Engineer: The target is a bacterial ferredoxin: MKTYEVKLITPEGEVRLEVGEDEYILDAAFEAGYNLPSMCLQGFCLTCASRLLNGEVDQSDAIRYYPEDKEAGFVLICSAKPRSNLCIKTHQKKEMQNQRDEYGLPYPRG

The starting design is a 78-residue minibinder: DEEEEFRAVLEFFRGLIIYILKNLSEESFERFRYYFKRVEDPKMKKEILKLFRKYRGPFREKIEEKEAEEEKKKKKKQ

Here is the predicted structure of the unmutated complex.
Amino acid sequence: MKTYEVKLITPEGEVRLEVGEDEYILDAAFEAGYNLPSMCLQGFCLTCASRLLNGEVDQSDAIRYYPEDKEAGFVLICSAKPRSNLCIKTHQKKEMQNQRDEYGLPYPRG
Amino acid sequence: DEEEEFRAVLEFFRGLIIYILKNLSEESFERFRYYFKRVEDPKMKKEILKLFRKYRGPFREKIEEKEAEEEKKKKKKQ
Repeated sequence: MKTYEVKLITPEGEVRLEVGEDEYILDAAFEAGYNLPSMCLQGFCLTCASRLLNGEVDQSDAIRYYPEDKEAGFVLICSAKPRSNLCIKTHQKKEMQNQRDEYGLPYPRG
Repeated sequence: DEEEEFRAVLEFFRGLIIYILKNLSEESFERFRYYFKRVEDPKMKKEILKLFRKYRGPFREKIEEKEAEEEKKKKKKQ
């Protein structure tokens, strides 16, 4: 089983995780004792929204992930699996909501 | 007895997930998050997450239904 190093840049500091290729990034963070923003865990509510600064992810399990999100560099870590070593800036809910609004794309306001 | 308590906690969270599916509201998600944040055992957190993810299919269906209804309402207002 292949694993990747995932570096999370959070408001409280930098976190380094080892995440398996079939494991969700958020789940690995929880297992390591880090509490990151989450709500739906299904890739639609944007609470887990983050910015992919470097690397590649598989977002196919996200219920609502648009090409515009990928192009802007957003990732929903609750439903993202790593495909390389990653550098991710967390706590980007507001930024991703702003992007969705700019493109007229929907997101749950609740 | 630890198994019994473990199972009881999972059943409690299953109820919260079903509540989310019925309401798809900020309140229902926040209720789940409130209790989930208070789980201290990493093993329990992992099992709750596994449980939640088993409902991915039903979640997708409910979300797509809601969005389709909103799309229809948006078009009627045009």

How does it sit?

Analyst: Every structure and binding outcome here is computed, not measured. The binder uses its second and third helices. Its Phe29 and Phe52 cover the target loop from Met39 to Gln42, while its Phe36 and Leu49 meet target Phe30. Binder Arg53 forms a salt bridge with target Asp27 and hydrogen bonds to the target backbone at Leu41 and Cys78. Binder Glu67 pairs with target Arg64.

Engineer: What do Phe52Met, Arg56Lys and Ile63Val do to the binder?

Analyst: Predicted binding is essentially unchanged, so the starting design remains the parent sequence. Lys56 adds a salt bridge to target Asp61, while Met52 loses packing against target Gln42, possibly offsetting it.

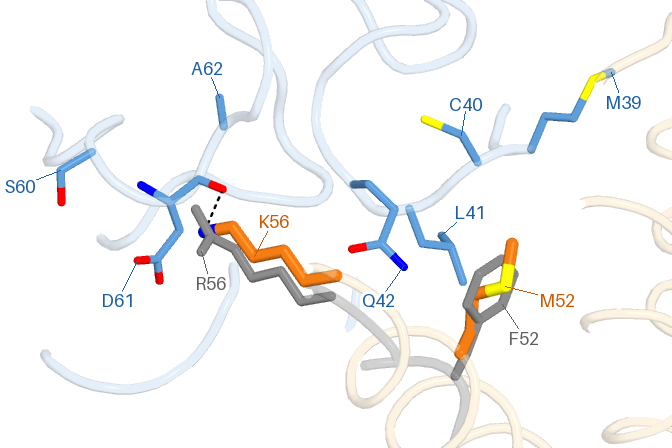
Arg56Lys and Phe52Met near target Gln42 and Asp61, with old side chains gray, new ones orange and target residues blue. Only one of the repeated predictions is pictured each time, with dashes for its possible hydrogen bonds; the text follows the consensus of the predictions, so the two can differ.

Engineer: What about Phe29Trp, Phe36Met, Arg60Met and Glu67Gln?

Analyst: This mutant is a poorer predicted binder, with no reliable placement. Tryptophan may crowd target Met39 and Cys40, and glutamine cannot keep the salt bridge to target Arg64.

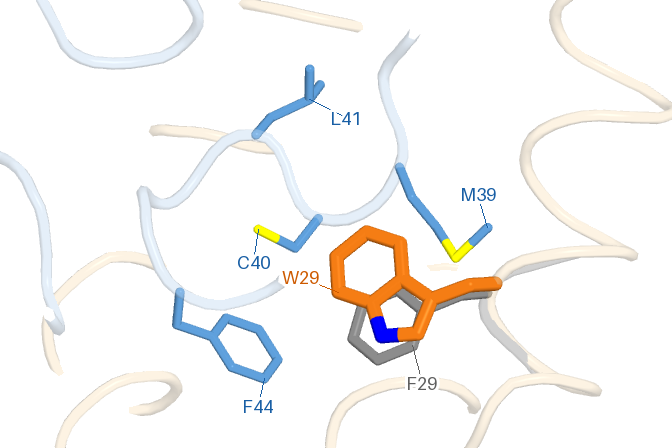
Phe29Trp, overlaid on the parent's pose, near target Met39 and Cys40.

Engineer: And Glu26Gln, Arg33Thr and Arg53Glu?

Analyst: They are predicted to impair binding. The pose is uncertain, but Glu53 would face target Asp27, plausibly turning attraction into repulsion.

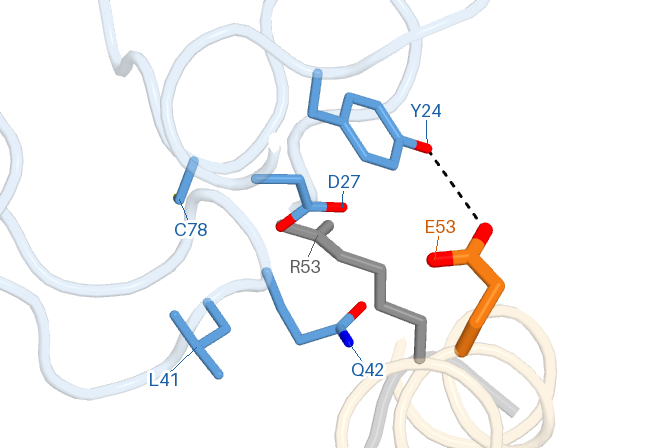
Arg53Glu near target Tyr24 and Asp27.

Engineer: How does Phe29Glu with Arg53Gly fare?

Analyst: The modelled interaction gets weaker, and no dependable arrangement emerges. Glycine removes the side chain that reaches target Asp27, while glutamate puts a charge by hydrophobic target Met39. Either could be costly.

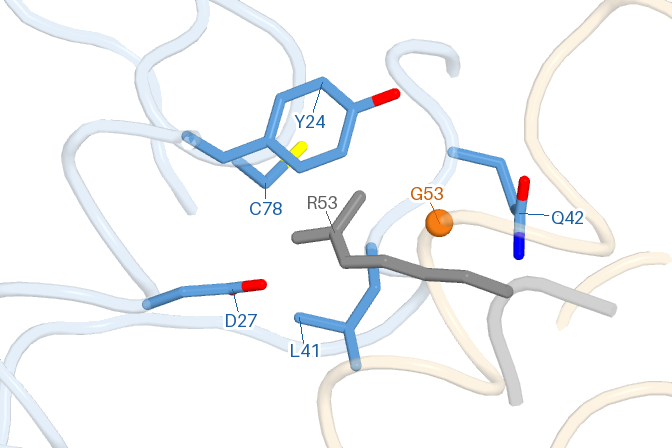
Arg53Gly, overlaid on the parent's pose, near target Asp27 and Cys78.

Engineer: What comes of Phe29Leu, Glu30Lys and Lys37Asp?

Analyst: The mutant is a better predicted binder and becomes the parent sequence. Leu29 still touches target Met39 and Cys40, and Lys30 now rests against that methionine. Binder Arg33 gains hydrogen bonds to target Asn35 and the backbone of target Leu36. The second helix may fit more closely, though no single mutation can be credited.

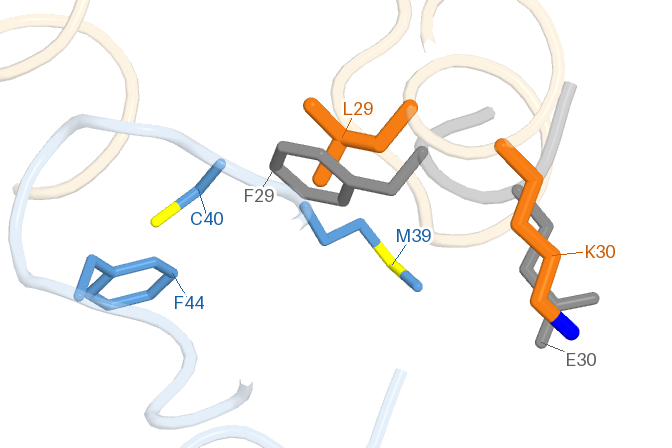
Phe29Leu and Glu30Lys near target Met39 and Cys40.

Engineer: Suppose that parent takes Glu27Lys, Glu40Pro and Phe52Met.

Analyst: The modelled interaction stays about as strong, so they are not kept. Lys27 makes a backbone hydrogen bond with target Gly110, and binder Glu26 pairs with target Lys93. Lost packing at target Asp27 and Phe30 may cancel those gains.

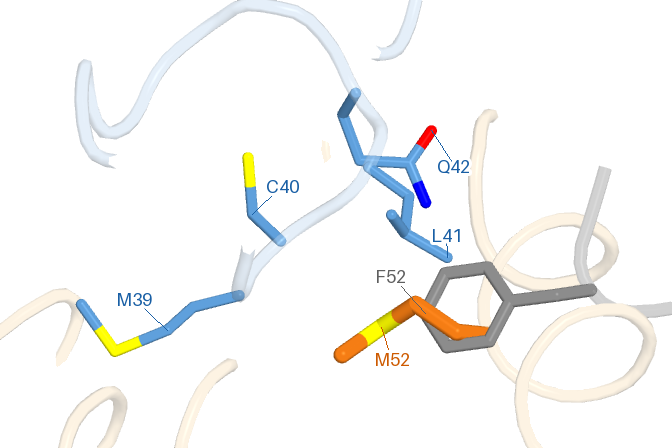
Phe52Met near target Cys40, Leu41 and Gln42.

Engineer: What about Glu26Phe, Arg53Leu, Arg56Ala and Glu67Lys?

Analyst: They are predicted to impair binding severely, leaving no trustworthy pose. A likely cause is the removal of salt bridges to target Asp27, Asp61 and Arg64.

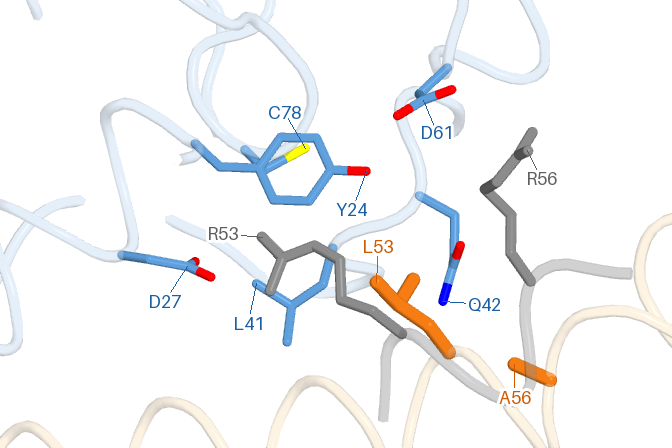
Arg53Leu and Arg56Ala, overlaid on the parent's pose, near target Asp27 and Asp61.

Engineer: And Lys30Tyr, Asp37Pro, Arg56Tyr and Arg60Leu?

Analyst: That gives a much poorer predicted binder, which cannot be placed reliably. Proline may disrupt the second helix, and Tyr56 lacks the charge that pairs with target Asp61.

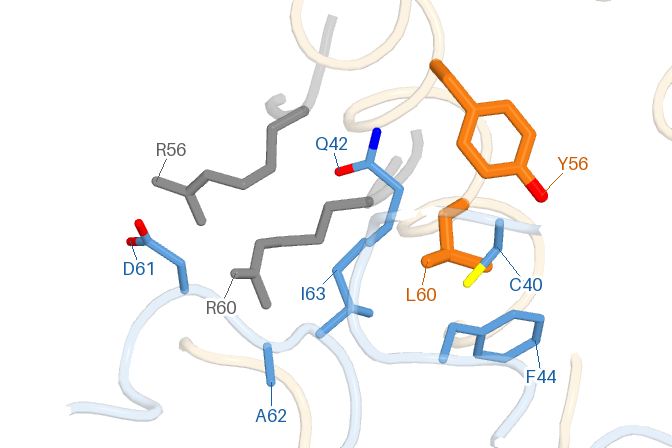
Arg60Leu and Arg56Tyr, overlaid on the parent's pose, near target Asp61 and Ile63.

Engineer: How do Leu29Val, Phe32Ile and Arg56Glu compare?

Analyst: The modelled interaction gets far weaker, with the geometry unresolved. Glu56 probably repels target Asp61, and valine and isoleucine, which branch near the backbone, may suit this helix less well.

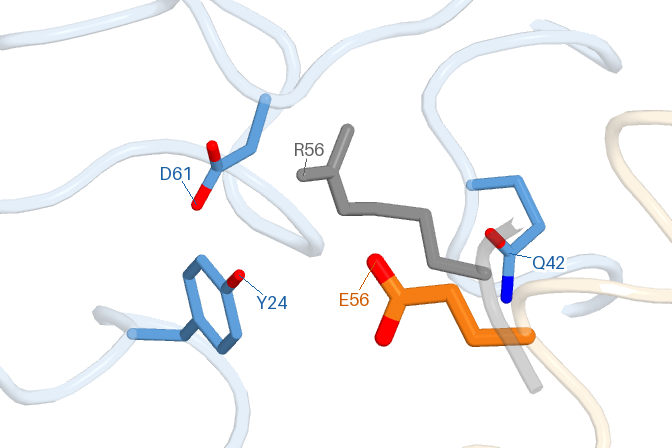
Arg56Glu near target Gln42 and Asp61.

Engineer: What happens with Leu49Met, Phe52Met, Arg56Lys and Arg60Glu?

Analyst: Together they are predicted to improve binding, and all enter the parent sequence. Met49 reaches target Leu41, while Met52 and Lys56 make backbone hydrogen bonds to target Gln42. Glu60 still touches target Ile63 but removes a positive charge near target Arg64, which may relieve repulsion. Binder Glu26 also gains bonds to target Lys93 and Arg109. Met52 and Lys56 appear in earlier neutral mutants, so the benefit may depend on the other mutations.

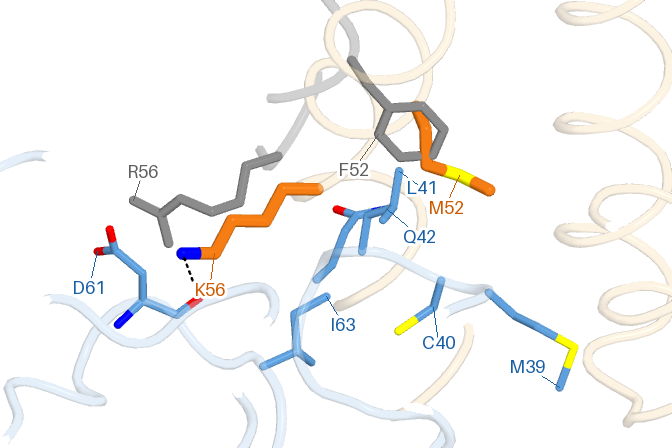
Arg56Lys and Phe52Met near target Leu41, Gln42 and Asp61.

Engineer: And Glu26Asn with Phe59Tyr?

Analyst: This is a far poorer predicted binder, without a credible pose. Asn26 cannot form the salt bridge to target Lys93, and tyrosine's hydroxyl may fit badly beside target Gln42 and Phe44.

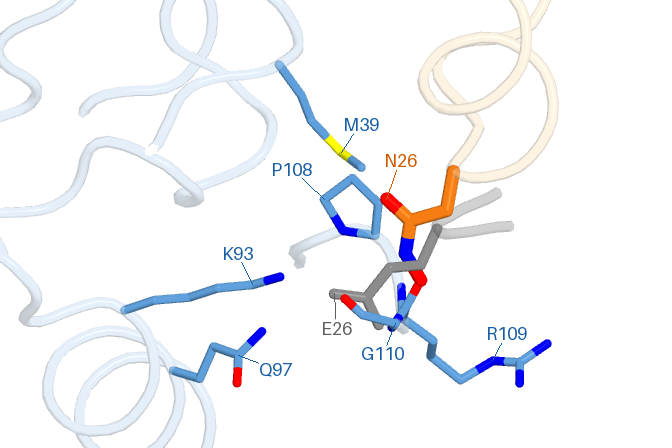
Glu26Asn near target Lys93 and Arg109.

Engineer: What do Leu29Phe and Lys56Tyr do?

Analyst: The modelled interaction gets weaker. Phe29 adds contacts with target Phe44 and Cys45, but binder Phe59 loses that same phenylalanine, and Tyr56 lacks the backbone hydrogen bond to target Gln42. The rings may gain packing at their neighbours' expense.

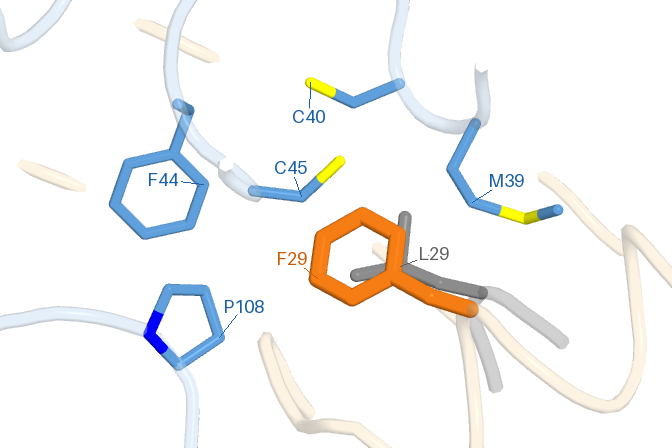
Leu29Phe near target Met39, Phe44 and Cys45.

Engineer: How about Ser25Ala, Leu29Gln and Ile63Thr?

Analyst: They are predicted to impair binding greatly. The placement is unsettled, but polar side chains probably substitute poorly for Leu29 against target Met39 and for binder Ile63 against target Phe44.

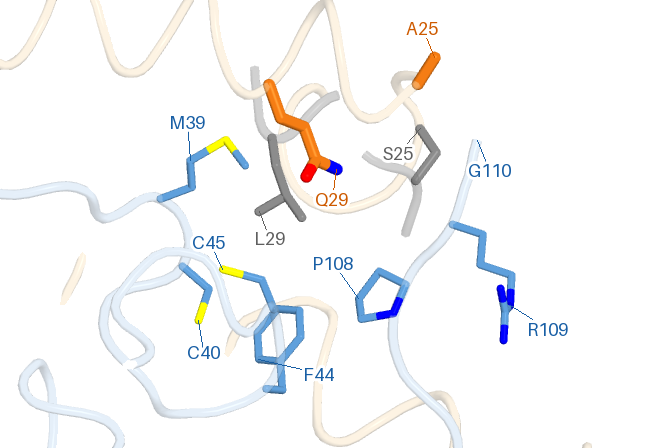
Leu29Gln and Ser25Ala, overlaid on the parent's pose, near target Met39 and Arg109.

Engineer: And Leu29Phe with Phe59Tyr and Glu67Asp?

Analyst: The result is a much poorer predicted binder. Asp67 keeps the salt bridge to target Arg64, but position 29 loses target Pro108 and position 59 loses target Phe44. Binder Glu26 also gives up its bonds to target Lys93 and Arg109, suggesting that this edge loosens.

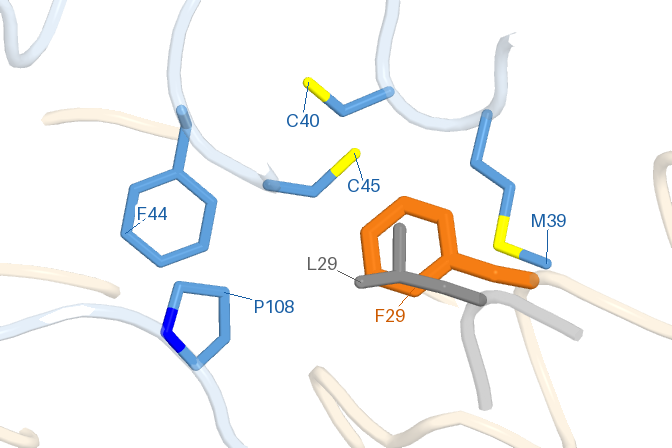
Leu29Phe near target Met39, Cys40 and Pro108.

Engineer: What follows from Arg33Lys, Met52Thr, Glu67Gln and Lys74Arg?

Analyst: The modelled interaction gets much weaker. Lys33 lacks arginine's hydrogen bonds to target Asn35 and Ser38, Thr52 no longer reaches target Cys40, and Gln67 touches target Arg64 without a salt bridge. These losses probably add up. Position 74 makes no consistent contact either way.

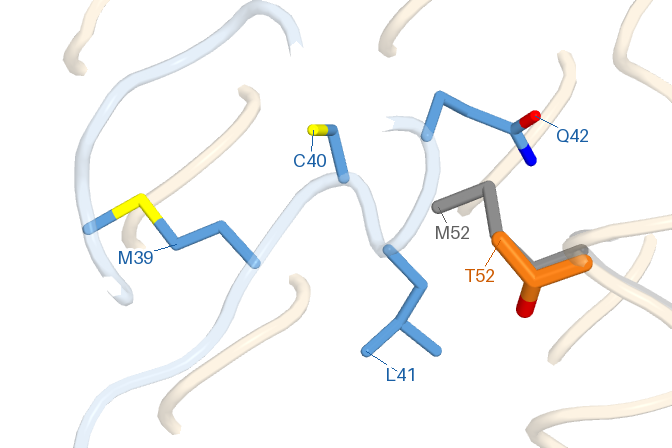
Met52Thr near target Cys40 and Leu41.

Engineer: What about Glu27Val, Phe32Trp and Arg53Asn?

Analyst: These mutations are predicted to impair binding sharply, and no convincing pose results. Asparagine is neutral and probably too short to link target Asp27, Leu41 and Cys78 as arginine does. Tryptophan's bulk could also contribute.

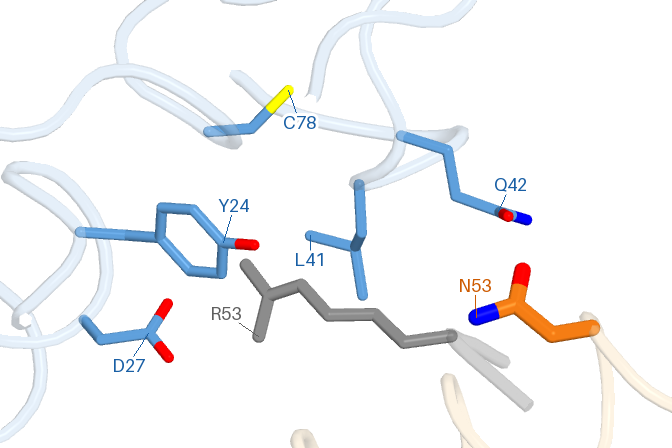
Arg53Asn, overlaid on the parent's pose, near target Asp27, Leu41 and Cys78.

Engineer: How does Leu24Pro with Pro42Lys fare?

Analyst: The modelled interaction gets stronger, making this the parent sequence. Pro24 retains the contact with target Phe44 and may stiffen its own loop. Where Pro42 only grazes target Phe30, Lys42 lies against target Phe30 and Glu31 and hydrogen bonds to the latter's backbone. Either mutation could supply the gain.

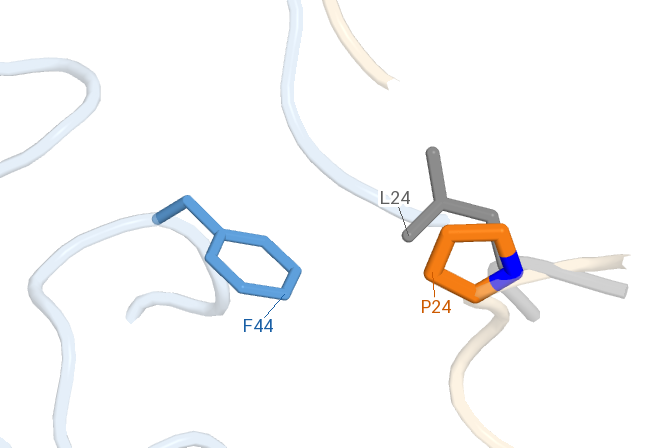
Leu24Pro near target Phe44.

Engineer: And Pro24Trp, Glu27Leu, Leu29Trp and Lys46Asn?

Analyst: That mutant is a far poorer predicted binder. Trp24 adds packing, but Trp29 loses target Cys40 and Phe44, Leu27 loses the backbone bond to target Gly110, and Asn46 loses the salt bridge to target Glu31. The large rings may displace the second helix.

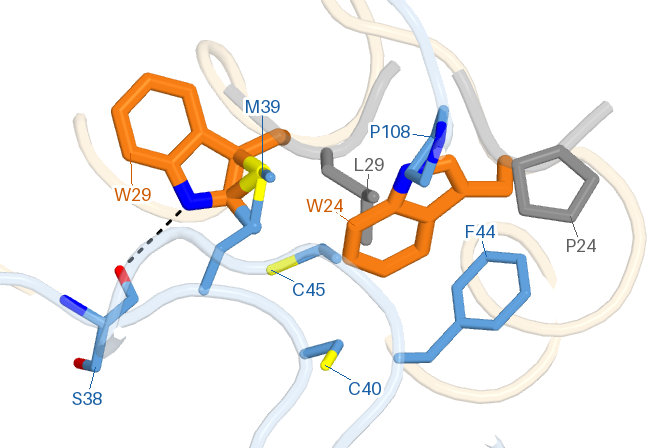
Leu29Trp and Pro24Trp near target Met39, Phe44 and Cys45.

Engineer: Which design comes out best overall?

Analyst: The one carrying Leu24Pro, Phe29Leu, Glu30Lys, Lys37Asp, Pro42Lys, Leu49Met, Phe52Met, Arg56Lys and Arg60Glu. It is a far better predicted binder than the start, with a confidently modelled interface.

Its sequence is: DEEEEFRAVLEFFRGLIIYILKNPSEESLKRFRYYFDRVEDKKMKKEIMKLMRKYKGPFEEKIEEKEAEEEKKKKKKQ

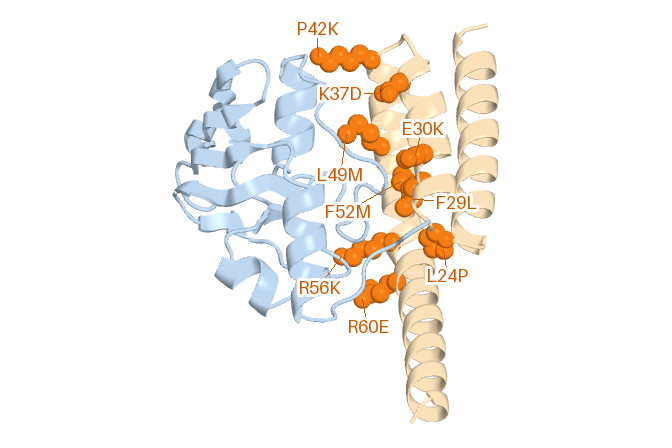
The final complex, with the target pale blue, the binder pale orange and side chains that differ from the start as orange spheres.

Engineer: So what does this target want from a binder?

Analyst: The predictions favor moderately sized hydrophobic side chains against target Met39, Cys40 and Leu41, supplied by binder Leu29, Met49 and Met52. Binder Pro24, Phe59 and Ile63 cover target Phe44.

Around that patch they favor matched charges: binder Arg53 with target Asp27, binder Lys46 with target Glu31, binder Glu26 with target Lys93, and binder Glu67 with target Arg64. They also favor arginine at binder position 33 for hydrogen bonding, and lysine or arginine at 56 near target Asp61.

Because the mutations come in groups, each preference is an inference. Still, the predictions argue against replacing binder Arg53, removing the positive charge at 56, putting polar or bulky aromatic residues at 29, or using tyrosine at 59. They favor extra packing that leaves the surrounding salt bridges and hydrogen bonds largely intact.